Interviewer: One aspartate on a target helix is hydrogen-bonded by three consecutive residues of the starting nanobody. The target is a DUF4248 domain-containing protein from Flavobacterium.

Target sequence: MNTQEMELQTLPYSVNKKKLTALYVASGMTERQIRDGINTIIADNRKLPSDKPVNVQNIWNCEFMEFVDTYGLPKGYKK

Starting nanobody: QVQLQESGGGLVQPGGSLRLSCAASGTTISDYNHGWYRQAPGKERELVASIFIGGSKIYAESVEGRFTISRDNVKNTLYLQMNSLKPEDTAMYYCRDGYHSSWGQGTQVTVSS

Computed backbone of the complex, before any changes:
């Protein structure tokens, strides 16, 4: 069996919450950590109330980039 | 060029408090997300706290309830108030400008009896 060497993949321009979770669970973050992080970023960016759930599934590119800047690139990816 | 200078580290007993400061130049701290990260010997650098443009804050689970990130936009300075310090908090602490990927020099925090 050959050694698994993986080329770095280019970071997608945008992701939804399902894709974000898949990227960062593979990097060792828990689903709760990912969800709390992206929801805080979305609420901050869109000025949503702090006392209500963040239910949107779409992530704007700037929100995704802010998540990447905060937590680092997901493993196996490059910009 | 962005320059970030941390200060306020030192030696403190368990249960003590410290306030870290990060003076910024070449950037406006209210324009981009900024955060505190730490690295203990033999460990990877980890997020401690981040503050976003709109003022929302994220904390690592291990420090939540004990640490508070804040900023003073007039002084262009980022702060980390650290209370109830534990030996596991011993690390070099760095501030970071997320957009420019700029790091300060670091300030050492040592929690020991």
């Amino acid at each position: 069996m050959n050694t698994q060497e993986m080329e770095l993949q280019t970071l997608p321009y945008s992701v939804n919450k399902k894709k974000l979770t898949a990227l960062y669970v593979a990097s060792g973050m828990t689903e709760r950590q990912i969800r709390d992080g992206i929801n805080t970023i979305i609420a901050d960016n869109r000025k949503l109330p702090s006392d209500k759930p963040v239910n949107v599934q779409n992530i704007w590119n700037c929100e995704f980039m802010e998540f990447v800047d905060t937590y680092g690139l997901p493993k196996g990816y490059k910009k | 060029q962005v320059q970030l200078q941390e200060s306020g580290g030192g030696l403190v007993q368990p249960g003590g408090s410290l306030r870290l400061s990060c003076a910024a130049s070449g950037t406006t701290i209210s324009d981009y997300n900024h955060g505190w990260y730490r690295q203990a010997p033999g460990k990877e650098r980890e997020l401690v706290a981040s503050i976003f443009i709109g003022g929302s804050k994220i904390y690592a689970e291990s420090v939540e309830g004990r640490f508070t990130i804040s900023r003073d936009n007039v002084k262009n300075t980022l702060y980390l108030q650290m209370n109830s310090l534990k030996p596991e908090d011993t690390a070099m602490y760095y501030c970071r400008d997320g957009y420019h990927s700029s790091w300060g020099q670091g300030t050492q925090v040592t929690v020991s009896s």

How do they meet?

Designer: Every structure and binding outcome here is computed, with no measurement behind it. Numbering runs sequentially, without an antibody scheme. That aspartate, D44, bonds to binder G54, G55 and S56 in the CDR2 loop, while binder F52 and I58 lie against the same helix. Binder N33, Y37, L47 and R96 reach another helical stretch, target E66 to Y71.

Interviewer: What happens with I53N+I58F?

Designer: Binder I53 grazes target D44 and E66, and I58 rests on target G37 and T40. The candidate ranks far lower than the start, with no reliable binding pose. Phenylalanine may be too bulky against the helix, though either change could be responsible.

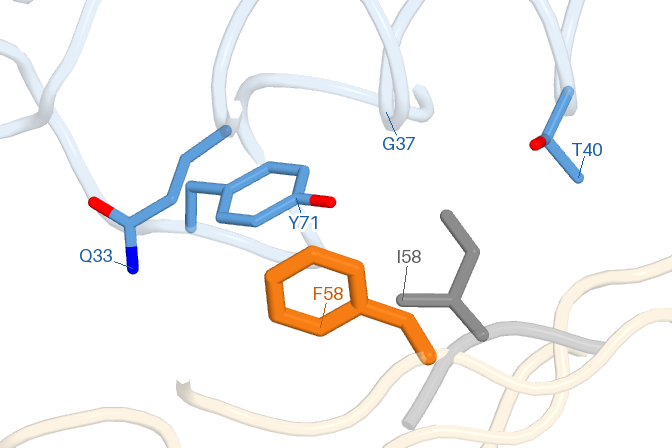
I58F beside target Q33, G37, T40 and Y71, with the old side chain gray, the new one orange and target residues blue. In every panel, a dashed line is a polar contact in that particular model; the text goes by what most predictions agree on, which may be fewer bonds.

Interviewer: And R96N+Y99W, in CDR3?

Designer: Binder R96 hydrogen-bonds to the backbone of target D69, while Y99 has no lasting partner. Predicted affinity falls sharply, and the nanobody's placement becomes uncertain. Asparagine is probably too short to replace arginine's bond.

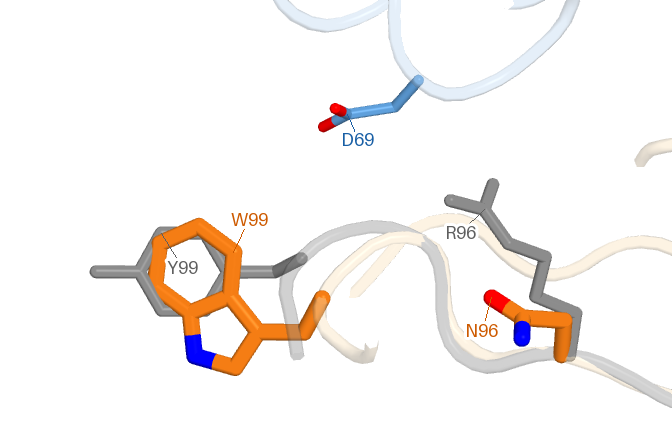
R96N+Y99W near target D69, overlaid on the earlier pose.

Interviewer: How about I53K+I58F?

Designer: This replaces the same isoleucines, near target E66 and T40 respectively. It comes out far behind the start in the prediction, without a dependable pose. The recurring I58F is a suspect, but it is not isolated.

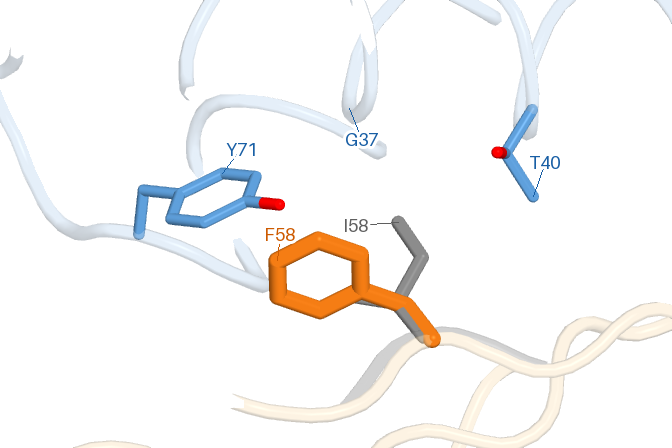
I58F near target G37, T40 and Y71, overlaid on the earlier pose.

Interviewer: What does F52N+G98Y do?

Designer: Binder F52 covers target T40, I41, D44 and E66, and G98 in CDR3 brushes target D69. The calculation strongly disfavors the pair and finds no convincing pose. A small polar amide likely cannot replace the ring's broad packing.

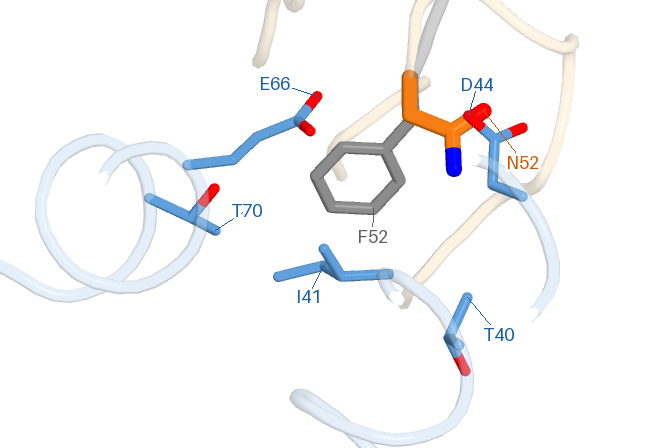
F52N near target T40, I41, D44 and E66, overlaid on the earlier pose.

Interviewer: And two histidines, I58H+G98H?

Designer: The isoleucine sits on target G37 and T40, the glycine beside target D69. This ranks far below the start, with its placement unresolved. Polar rings may fit poorly at either spot.

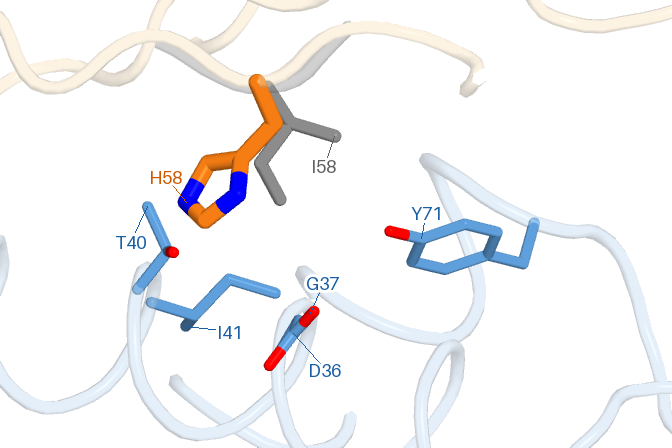
I58H near target G37, T40 and Y71, overlaid on the earlier pose.

Interviewer: What about S56R+I58V?

Designer: Binder S56 bonds to target D44 through both backbone and side chain, and I58 contacts target G37 and T40. The pair is predicted to impair binding severely, so the start remains the running best. No trustworthy pose shows whether the lost hydroxyl, the added bulk or the shorter valine matters.

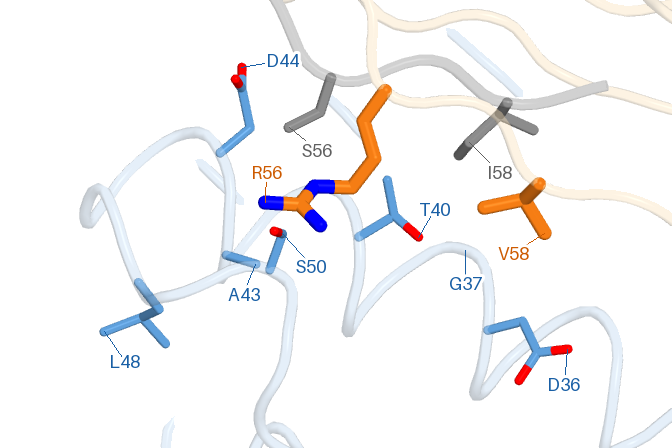
S56R+I58V beside target G37, T40, D44 and L48.

Interviewer: How does I53R+Y99H fare?

Designer: Binder I53 only skims target D44 and E66, and Y99 makes no stable contact. This comes out ahead in the prediction and becomes the running best, with both changes carried forward. R53 forms a salt bridge with target E66, H99 grazes target D69, and binder I58 eases off target G37. Positive charge plausibly suits this acidic patch, though the histidine may contribute too.

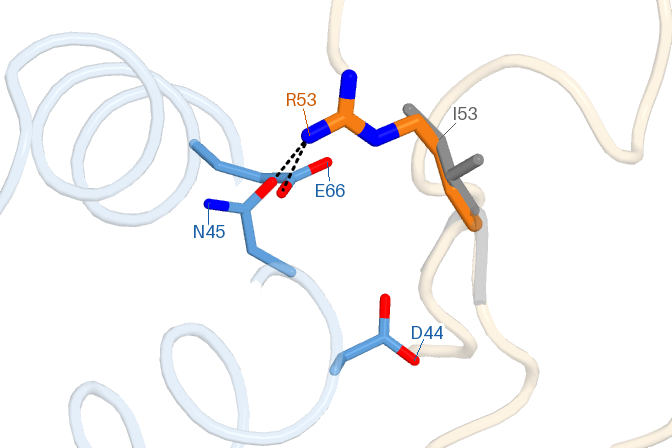
I53R beside target D44, N45 and E66.

Interviewer: From there, what does S50Y+R96Q give?

Designer: Binder S50, in CDR2, lightly touches target T70, and R96 holds the target's D69 backbone. Predicted affinity drops steeply. Y50 presses against target T70, but Q96 has no steady partner, and binder N33 and F52 lose their T70 contacts. Gains elsewhere, including a salt bridge from binder E64 to target R32, apparently cannot compensate.

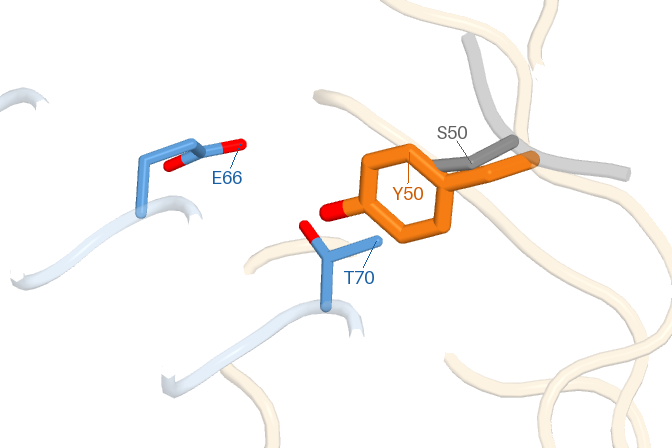
S50Y beside target E66 and T70.

Interviewer: And F52L+G54R?

Designer: Binder F52 now spans target T40, I41, D44, E66 and T70, while G54's backbone bonds to D44. The candidate ranks about level with the running best and is not kept. L52 retains the first three contacts. R54 adds a bond to the target's D44 backbone but approaches the like-charged target K47, and binder G55 loses its D44 bond. Gains and losses may cancel.

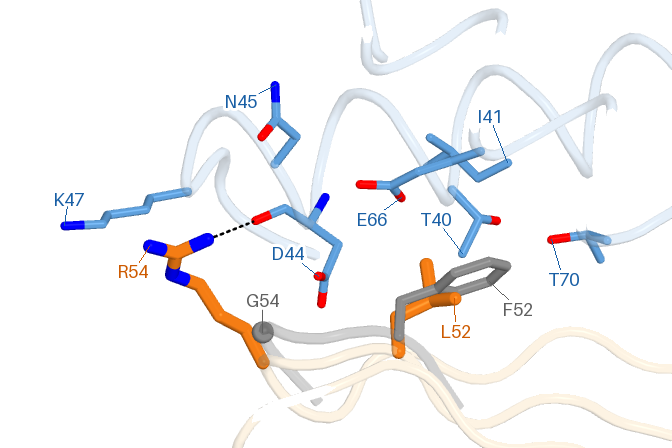
F52L+G54R beside target T40, I41, D44 and K47.

Interviewer: What comes of I58N+R96D?

Designer: Binder I58 now lies loosely by target D36, G37, T40 and Y71, and R96 still bonds to target D69. The calculation heavily disfavors this candidate, leaving no credible pose. Aspartate probably forfeits that bond while bringing negative charge toward an acidic surface.

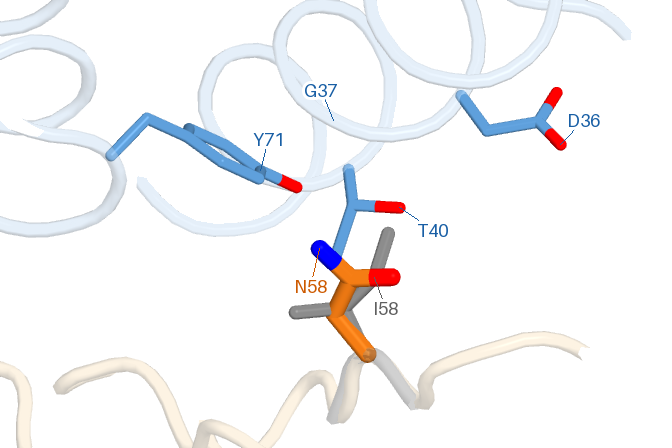
I58N near target D36, G37, T40 and Y71, overlaid on the earlier pose.

Interviewer: And F52N+R96H?

Designer: These replace the ring over target T40 and I41 and the arginine reaching target D69. The candidate ranks far lower, with no settled placement. Both new side chains are smaller, so packing and reach may suffer together.

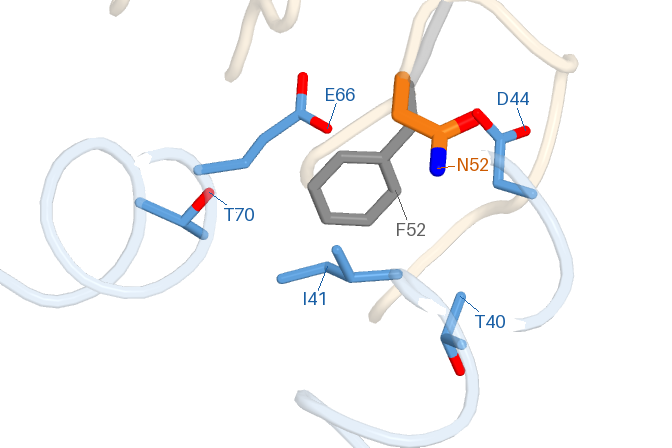
F52N near target T40, I41, E66 and T70, overlaid on the earlier pose.

Interviewer: What about R53H+G55Y?

Designer: Binder R53 pairs with target E66, and G55's backbone bonds to target D44. This comes out far behind in the prediction. H53 merely brushes target D44, N45 and E66, while Y55 keeps the backbone bond. Losing the positive charge may hurt, as may replacing a flexible glycine in the loop.

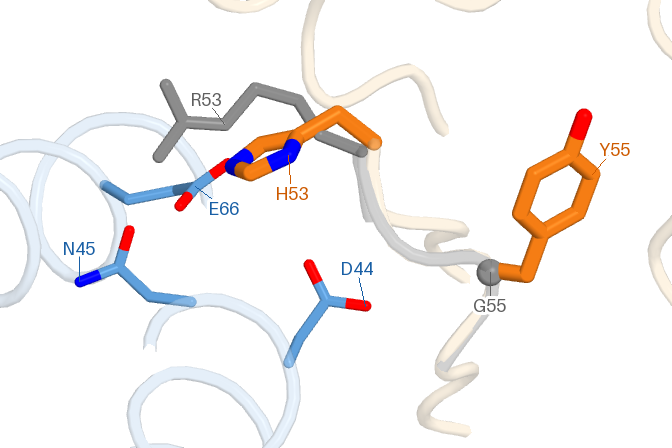
R53H+G55Y beside target D44, N45 and E66.

Interviewer: How does F52M+G98Y compare?

Designer: Binder F52 lies across both helical stretches, and G98 skims target D69. Predicted affinity falls a long way, and no reliable pose emerges. Since leucine at 52 is tolerated alongside G54R, crowding by Y98 is plausible, though methionine is not cleared.

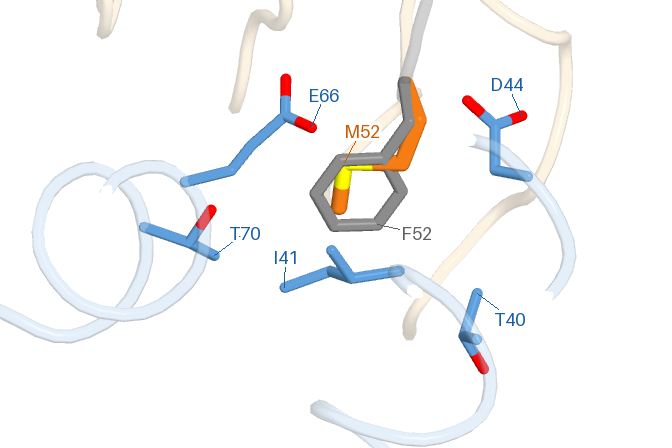
F52M near target T40, I41, D44 and E66, overlaid on the earlier pose.

Interviewer: And G54T+H99Y?

Designer: Binder G54 bonds to target D44, and H99 just reaches target D69. The pair is predicted to impair binding greatly. T54 keeps the bond and adds packing on D44, while the restored Y99 lacks a steady contact. Binder N33 and F52 let go of target T70, and N33 stops packing against target E66. The interface may shift, but the local contacts hardly explain so large a drop.

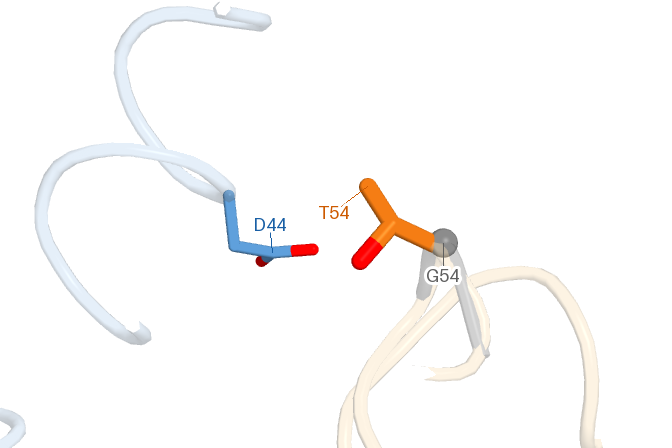
G54T beside target D44, with the old binder overlaid on the new pose.

Interviewer: What happens with F52L+I58Y?

Designer: Binder F52 covers the patch around target I41, and I58 sits lightly by target G37 and T40. This ranks far lower and cannot be placed with confidence. Given F52L's earlier neutral pairing, suspicion falls on the ring at 58, which may crowd the helix.

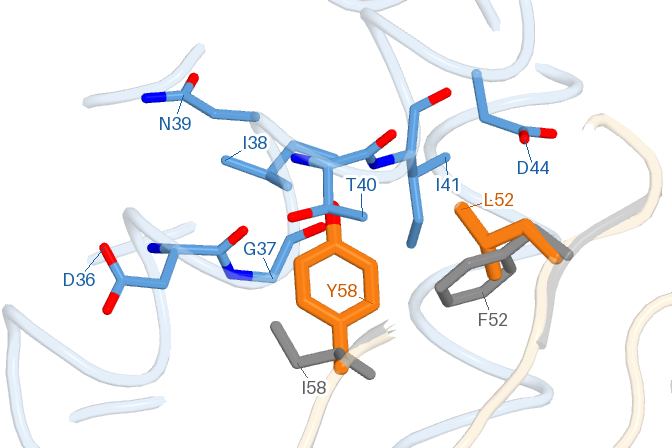
F52L+I58Y near target G37, T40, I41 and D44, overlaid on the earlier pose.

Interviewer: And S56R+G98N?

Designer: Binder S56 bonds to and rests against target D44, while G98 grazes target D69. The calculation favors this candidate, making it the running best. R56 keeps the backbone bond, lies along target T40, A43, D44 and S50, and bonds to the backbone of target L48. N98 packs against target D69. The wider coverage seems to outweigh losing binder R53's salt bridge and some packing by binder N33 and F52. S56R's earlier poor showing may therefore reflect I58V or the different background.

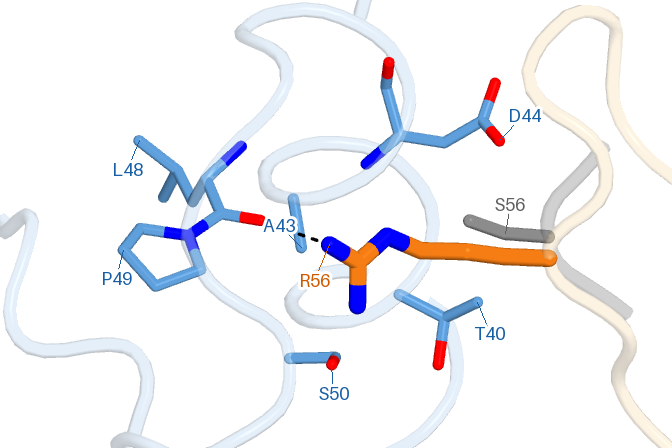
S56R beside target T40, A43, D44, L48 and S50.

Interviewer: Which design ranks highest overall?

Designer: The one carrying I53R+S56R+G98N+Y99H, which comes out far ahead of the start in the prediction and has a confidently modelled interface.

Final nanobody: QVQLQESGGGLVQPGGSLRLSCAASGTTISDYNHGWYRQAPGKERELVASIFRGGRKIYAESVEGRFTISRDNVKNTLYLQMNSLKPEDTAMYYCRDNHHSSWGQGTQVTVSS

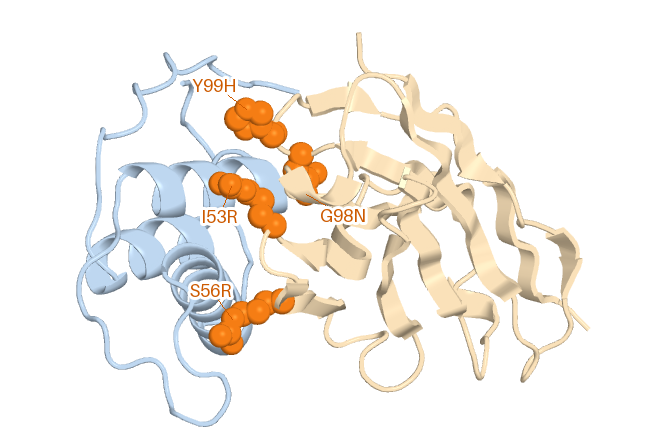
The final complex, with the target pale blue, the binder pale orange and side chains that differ from the start as orange spheres.

Interviewer: So what does this target want from a binder?

Designer: The predictions favor a CDR2 loop whose backbone, from 53 through 56, bonds to target D44. They favor a large hydrophobic side chain at binder 52 over target T40 and I41, isoleucine at 58, and arginine at 96 reaching the target's D69 backbone. Binder N33, Y37 and L47 hold target T70 and Y71, while binder E61 and E64 form salt bridges with target R32.

Arginines at binder 53 and 56 are favored, paired with H99 and N98 respectively, so no single change earns the credit. R53 ends without its salt bridge, so that contact looks dispensable.

The predictions argue against replacing binder I58 or R96, or putting asparagine at 52 or a ring at 98. Every such candidate ranks far lower, although each also carries a second change.